# Substitutions in a minibinder against a bacterial RimM N-terminal domain-containing protein

Target sequence: MTNNNLFLLGVLGKPHALNGFLYLNQDIYFRSFDLTGINVFINGKNFKIQKFKTHLKNRYLIKFEGFDSISDIETFRNQNIYITSEQINTFISNGLPWPGFFIGKKLNNKYLVKNYFYADNLVYLTLDSDHEAVIPFNDIFFEYKNNELNLINFDLV

Starting binder, 87 residues: SQREKNIEIFKLLVRAHFYDFIPRAEDVLEAGSPDAEEKIREIYEEMLRGILRAQVKLFGEDNAPYTDEEILEMVDELFERYLRRLN

Predicted complex (target, then binder):
Amino acid sequence: MTNNNLFLLGVLGKPHALNGFLYLNQDIYFRSFDLTGINVFINGKNFKIQKFKTHLKNRYLIKFEGFDSISDIETFRNQNIYITSEQINTFISNGLPWPGFFIGKKLNNKYLVKNYFYADNLVYLTLDSDHEAVIPFNDIFFEYKNNELNLINFDLV
Amino acid sequence: SQREKNIEIFKLLVRAHFYDFIPRAEDVLEAGSPDAEEKIREIYEEMLRGILRAQVKLFGEDNAPYTDEEILEMVDELFERYLRRLN
Repeated sequence: MTNNNLFLLGVLGKPHALNGFLYLNQDIYFRSFDLTGINVFINGKNFKIQKFKTHLKNRYLIKFEGFDSISDIETFRNQNIYITSEQINTFISNGLPWPGFFIGKKLNNKYLVKNYFYADNLVYLTLDSDHEAVIPFNDIFFEYKNNELNLINFDLV
Repeated sequence: SQREKNIEIFKLLVRAHFYDFIPRAEDVLEAGSPDAEEKIREIYEEMLRGILRAQVKLFGEDNAPYTDEEILEMVDELFERYLRRLN
């Protein structure tokens, strides 16, 4: 049975120009990925990204296959776009997947991932066991191997 | 070198302890407790003790790269950056 968990990738903004592009406001984690060719869900329907590109500084544009005009895309405005847990290996950066895939899961059979957040240009996980701890999400403290995220070097915290 | 790696790790741990402290202090303030100042001071001191323990674990007591004053300066810089982002 295919896993149907949906994870928010971003929110579509206004149309741009005449040929089906919209602004995308995505999680900072996805800004380093070319999203071209990726399938996303909008209102329970699957759409394929035909083109993804930067526009000016820190602005991003997205166009879906089959949606070539402003009239075709009016229903996308302000809609959330989602990815699925089956896409986890598509979104690897520095050896680690997007941390949102792990919310609610236990690492090392002990540490519950409560959330992630961005601060000071870094990513952190909040873990819960005996008490809450905040750990930098990087390859010093985490290892992703054999489709499993593990906490390493936690004795340093 | 291993020392350079441990310094990088230590700086990450300082940030982690700081960003663990911030939401805990904010929760105390939001609760409006009459002993909020005392609770926040305890959480702050716990953060500092955690940072000092991390330095000892990484370097030993005799080979620490940073003085207590330098550590407090690192924490103060994080406060300044955090407060600027609230504006």

The site on this RimM domain-containing protein combined strand residues, including F117, Y124, V134 and P136, with loop residues such as D120, I140, F141 and L156. All structures and binding outcomes here were computed, and none was measured.

The binder's first helix lay along this largely hydrophobic surface. Its I9 met target I140, L13 met F141 and L156, A16 met Y124, V134 and P136, Y19 met F117, A119, D120 and Y124, and D20 met V134. From helix 2, L58 touched target L156 and K57 hydrogen-bonded to the D155 backbone. Binder R15, R81 and R85 formed salt bridges with target D120.

Each round modified the baseline, meaning the best design so far, and was judged against it.

## Round 1: I9D, D20T and A54N

With I9D, D20T and A54N, predicted affinity fell. Binder I9 had rested on target I140, D20 on V134, and A54 had grazed L156. The variant could not be placed reliably, so its contacts were unknown. Putting a charge beside hydrophobic I140 was a plausible cost, though any of the three substitutions could have contributed.

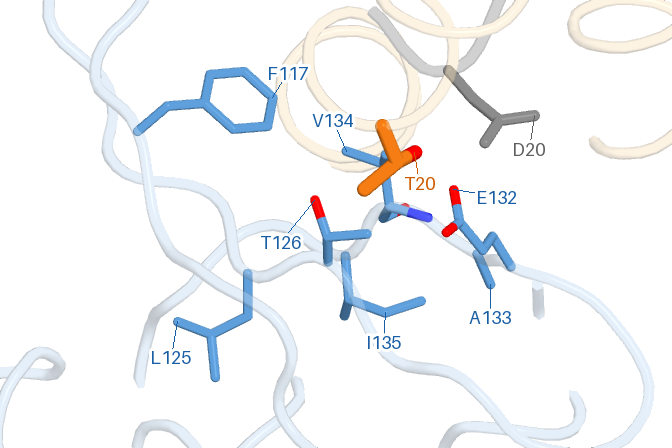
D20T near target F117, T126, E132 and V134, with the variant laid onto the earlier pose (old side chain gray, new one orange, target residues blue). These views use one predicted model apiece and draw its polar contacts as dashes; the discussion ignores those that don't recur across predictions.

## Round 2: D20Y, R49D and A54W

The design carrying D20Y, R49D and A54W was predicted to bind better and became the baseline. Where binder D20 had touched only target V134, Y20 covered F117, T126, E132 and V134 and hydrogen-bonded to E132. Tyrosine suits such a mixed patch, offering a ring to the nonpolar groups and a hydroxyl to the acid.

In helix 2, W54 reached target I135, F154 and L156, while position 49 made no lasting contact before or after. Binder H17 also picked up V134, and K57 bonded to the L156 backbone. The added aromatic surface probably helped, but the credit could not be divided.

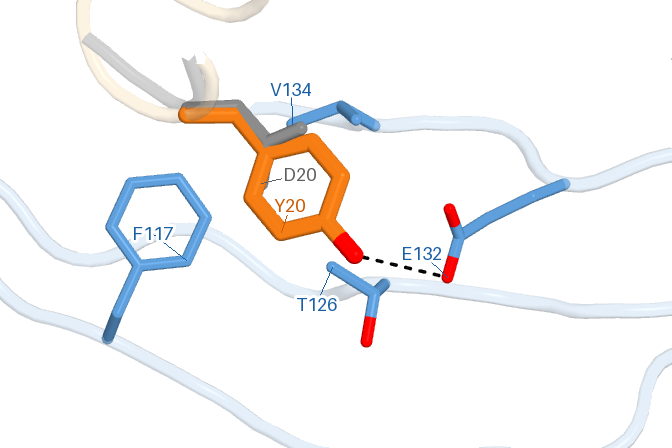
D20Y among target F117, T126, E132 and V134, with the old binder laid onto the new pose.

## Round 3: I9N

I9N alone weakened predicted binding. In the baseline, binder I9 nestled against target I140, F141 and F154, and with asparagine no trustworthy pose emerged. An amide would likely give up water there without finding good hydrogen-bond partners, an explanation that also fitted the aspartate of round 1.

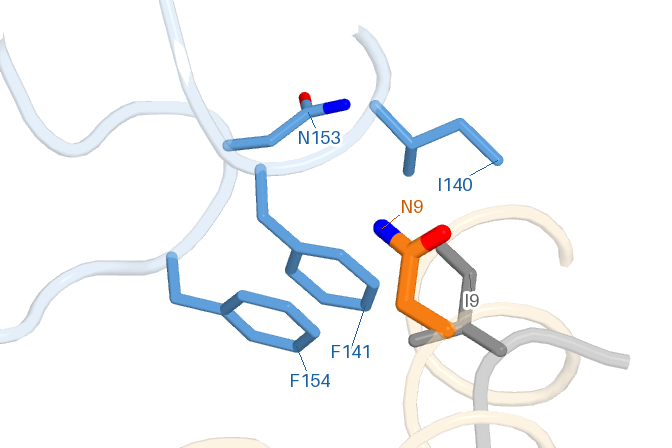
I9N beside target I140, F141 and F154.

## Round 4: R15L

R15L came out ahead in the prediction and was kept. Binder R15, by then no longer bridging to target D120, only brushed Y124, and leucine did the same. Nearby, binder Y19 gained contact with Y124 while H17 lost V134. These small shifts did not clearly explain the gain.

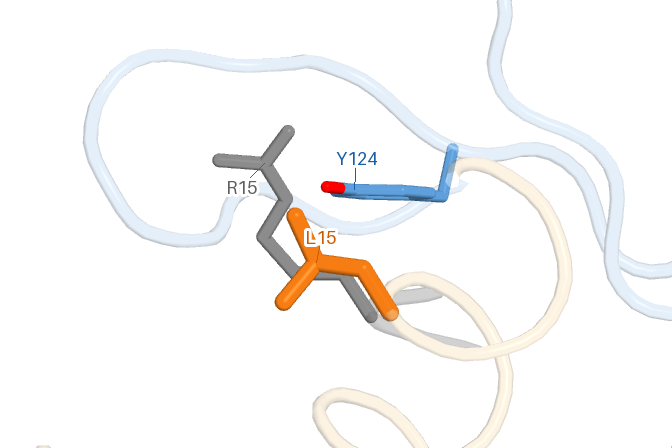
R15L next to target Y124.

## Round 5: I9L, L12I and K57A

Predicted affinity fell sharply with I9L, L12I and K57A, leaving no dependable model of the complex. Binder I9 had contacted target I140, F141 and F154, L12 had leaned on F141, and K57 had skimmed L156 and V157. Exchanging leucine and isoleucine preserves hydrophobicity but moves the branch point, so shape may matter around F141. The loss of the lysine could not be excluded as a cause.

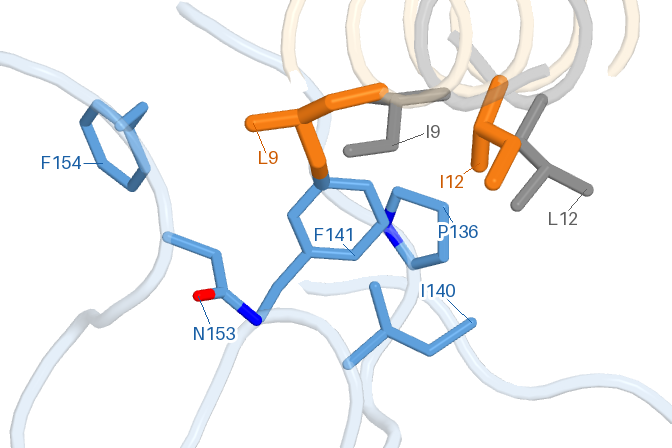
I9L and L12I near target I140, F141 and F154.

## Round 6: A16W and R85N

A16W with R85N scored far below the baseline. Binder A16 had sat against target Y124 and P136, and R85 had paired with D120. The variant's position on the target was uncertain. An alanine that already touches the target often has little spare room, so crowding by tryptophan seemed likely, although the salt bridge was removed too.

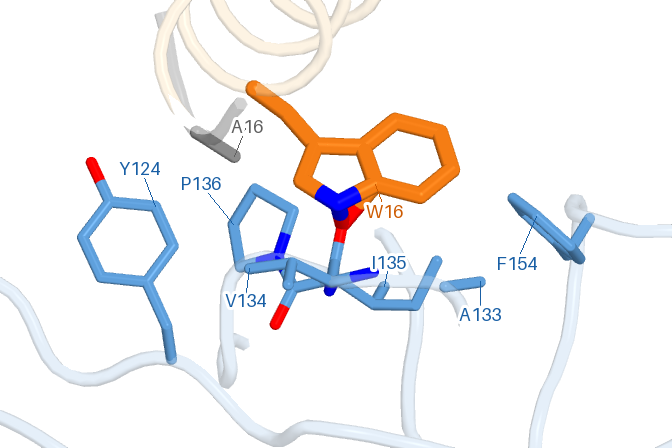
A16W against target Y124, V134 and P136.

## Round 7: I9V, L12I and Y19Q

Together, I9V, L12I and Y19Q made predicted binding much weaker, and no convincing pose was found. The first two altered the binder side chains facing target F141, and the third removed the ring lying on A119, D120 and Y124. Each could have loosened the fit of helix 1. L12I had also been present in round 5, but neither round isolated it.

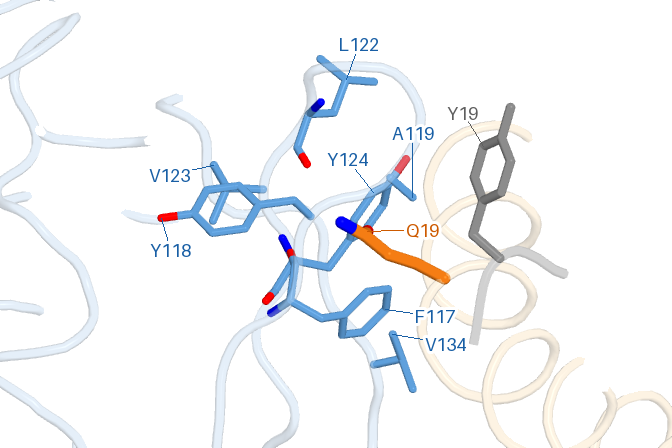
Y19Q near target F117, A119 and Y124, with the variant laid onto the earlier pose.

## Round 8: A16S and Y19F

The A16S and Y19F variant was predicted to bind much worse, with no reliable placement. Serine added a hydroxyl where binder A16 met target Y124 and P136. Phenylalanine removed one where Y19 met A119, D120 and Y124. Either change could have left a polar group without a partner, and this round could not separate them.

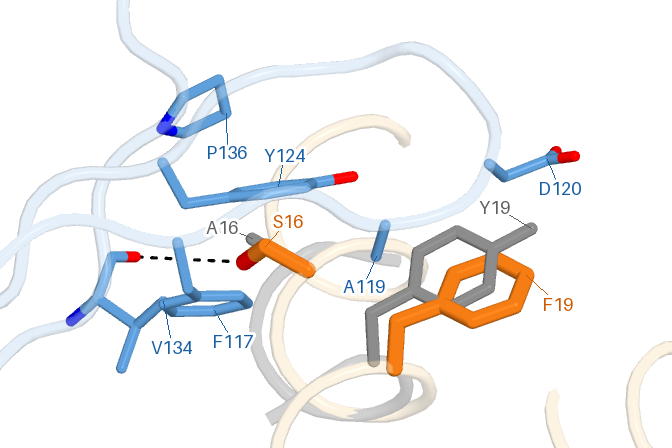
A16S and Y19F near target A119, D120, Y124 and P136.

## Round 9: H17Q

Predicted affinity rose with H17Q, which joined the baseline. Both histidine and glutamine made only glancing contact with target V134, so the contacts left the improvement unexplained. Glutamine generally favors a helix more than histidine does, and it may have steadied the binder.

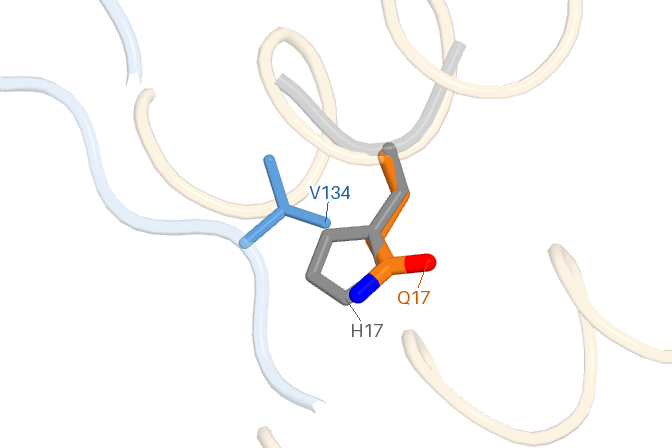
H17Q beside target V134.

## Round 10: Q17K and Y20A

Combining Q17K and Y20A put the design far behind in the prediction, and its pose could not be trusted. Binder Q17 had been marginal to target V134, whereas Y20 had spanned F117, T126, E132 and V134 and hydrogen-bonded to E132. A methyl group could not replace that coverage, making Y20A the likelier cause, though it was not tested alone.

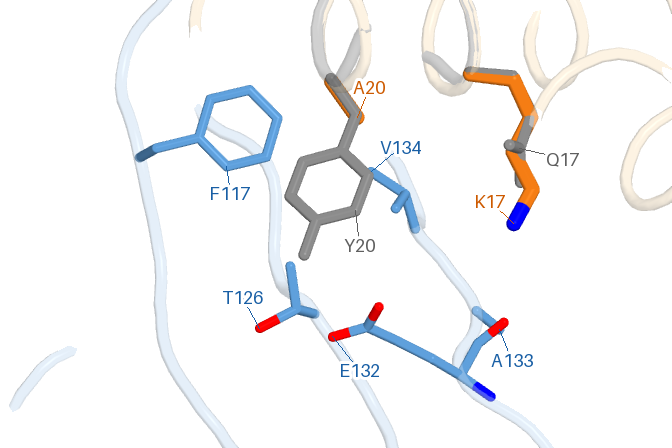
Y20A and Q17K near target F117, T126, E132 and V134, with the variant laid onto the earlier pose.

## Round 11: A16S and Y19H

A16S with Y19H left predicted binding about unchanged, so the baseline stood. Binder S16 kept alanine's contacts with target Y124, V134 and P136 and added a hydrogen bond to the V134 backbone. H19 retained A119 and Y124, lost D120, and hydrogen-bonded to Y124.

Serine could therefore be accommodated at 16, which shifted suspicion for round 8 toward Y19F, although the baseline had changed in between. Position 19 may prefer a side chain that is both aromatic and able to hydrogen-bond, as tyrosine and histidine are and phenylalanine and glutamine are not.

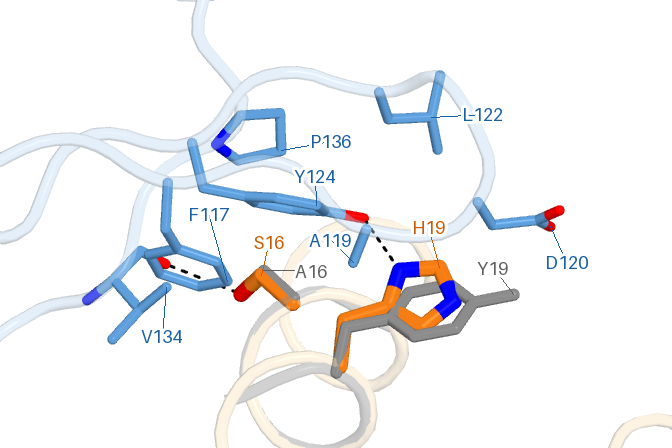
Y19H and A16S near target A119, Y124, V134 and P136.

## Round 12: P23K and G50D

Predicted binding was stronger with P23K and G50D, and both were carried forward. Binder P23 had made no persistent contact, but K23 lay against target F117, whose ring suits the long hydrocarbon stem of lysine. Position 50 stayed out of the interface. Binder W54 also regained contact with target L156, and K57 its bond to the D155 backbone. Replacing proline and glycine may have stabilized the helices as well, and the effects were not separated.

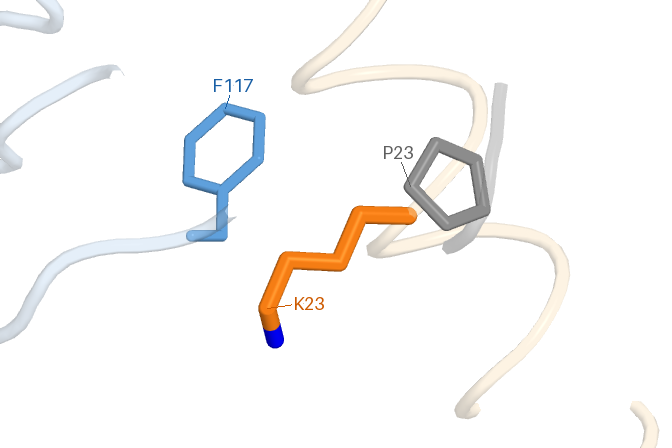
P23K beside target F117.

## Round 13: R53Y

R53Y scored about level with the baseline and was not kept. Tyrosine rested on target H131, as arginine had. Meanwhile binder W54 lost I135 and K57 lost its bond to the D155 backbone, suggesting that these contacts were not decisive.

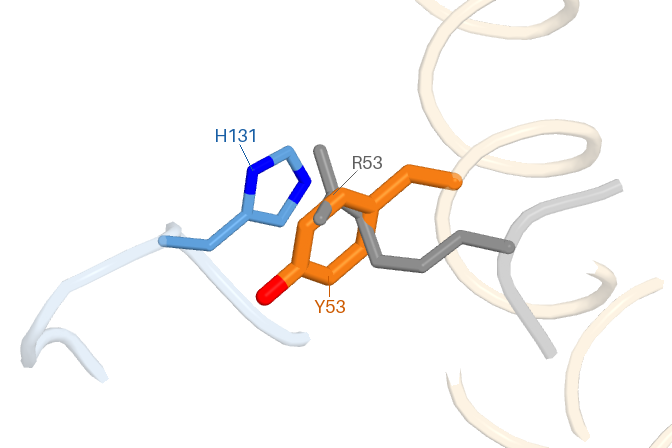
R53Y next to target H131.

## Round 14: R85E

Predicted affinity hardly moved with R85E, and the arginine stayed. The substitution replaced a salt bridge to target D120 with two neighboring negative charges. Tolerance of this reversal implied that the pair contributed little, perhaps because water screened it.

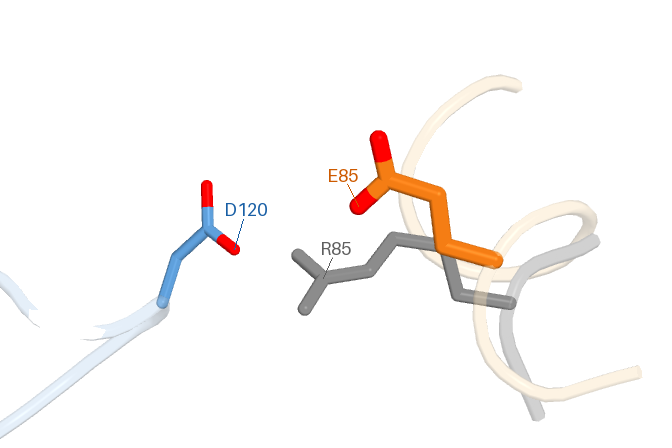
R85E near target D120.

## Round 15: A16L

A16L by itself caused a large fall in predicted affinity. Alanine had fitted against target Y124, V134 and P136, whereas leucine yielded no credible pose. Alongside the results with tryptophan and serine, this pointed to a size limit: a bulky residue here probably held helix 1 away from the target.

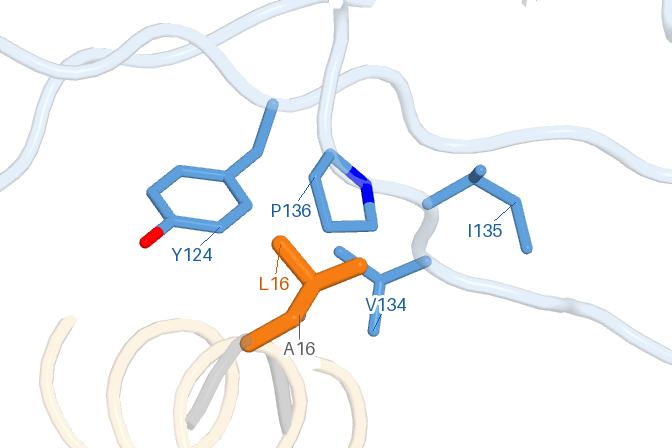
A16L among target Y124, V134 and P136, with the variant laid onto the earlier pose.

## Round 16: R81K

R81K was predicted to bind about as well as the baseline and was not adopted. Binder R81 no longer had a stable contact with the target, and lysine made none either. A hydrogen bond appeared between binder Y19 and target D120, without evident benefit.

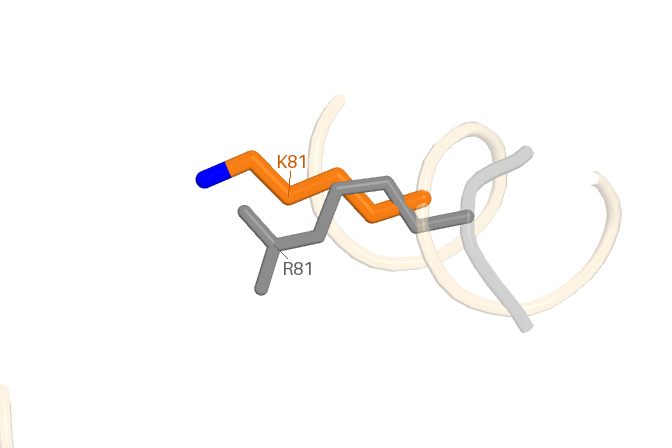
R81K, with no target residue close enough to be drawn.

## Round 17: W54Q and R85E

W54Q with R85E came out roughly even in the prediction, leaving the baseline in place. Binder W54 had covered target I135, F154 and L156, while Q54 merely grazed V134 and F154. E85 again sat near D120, and K57 lost its bond to the D155 backbone. Since R85E alone had been neutral, the tryptophan appeared dispensable in this design. That made Y20 the more probable source of the gain in round 2.

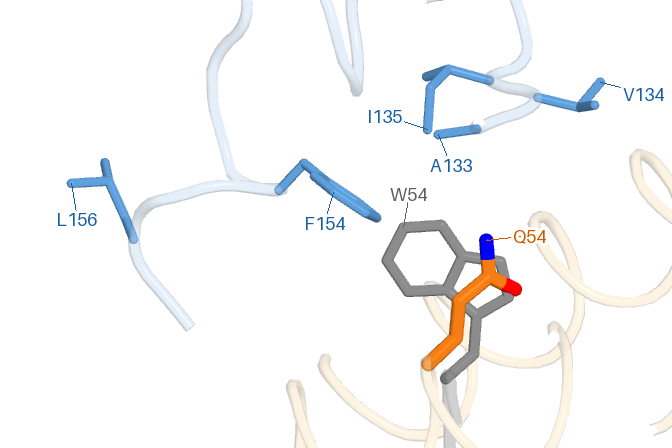
W54Q near target V134, I135, F154 and L156.

## The resulting design

The best design was the one from round 12, carrying R15L, H17Q, D20Y, P23K, R49D, G50D and A54W. It was predicted to bind far better than the starting binder, with a confidently modelled interface.

Final sequence: SQREKNIEIFKLLVLAQFYYFIKRAEDVLEAGSPDAEEKIREIYEEMLDDILRWQVKLFGEDNAPYTDEEILEMVDELFERYLRRLN

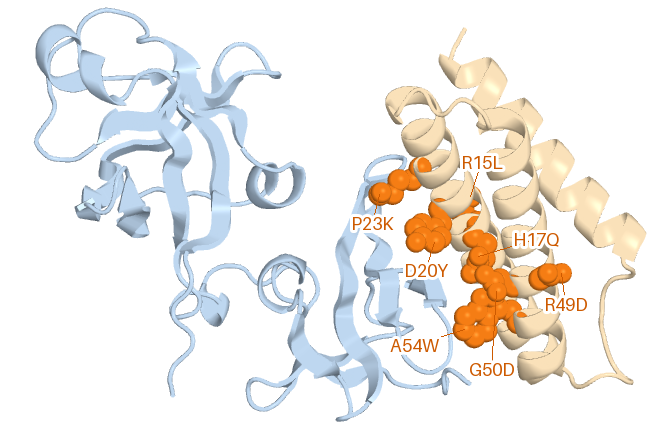
The final complex, with the target pale blue, the binder pale orange and side chains that differ from the start as orange spheres.

## What this target wants from a binder

The predictions favored a closely fitted helix 1. At one end, binder I9, L12 and L13 formed a hydrophobic cluster on target F141. In the middle, position 16 needed a small side chain, alanine or possibly serine, against Y124, V134 and P136. Farther along, they favored a hydrogen-bonding aromatic at 19, beside target A119 and Y124, and tyrosine at 20, covering F117 and V134 while bonding to E132. The evidence for 12, 19 and 20 came from combined substitutions, and 13 was never varied.

Around that core, L15, Q17 and the pairing of K23 with D50 improved the predictions, possibly in part by supporting the helices. Binder positions 53, 54, 81 and 85 tolerated the replacements tried in the best design, and the salt bridge to target D120 seemed optional.

The predictions argued most clearly against a polar residue at 9 and bulk at 16. They also cautioned against removing the ring at 20, and against assuming that conservative swaps at 9, 12 or 19 would be harmless.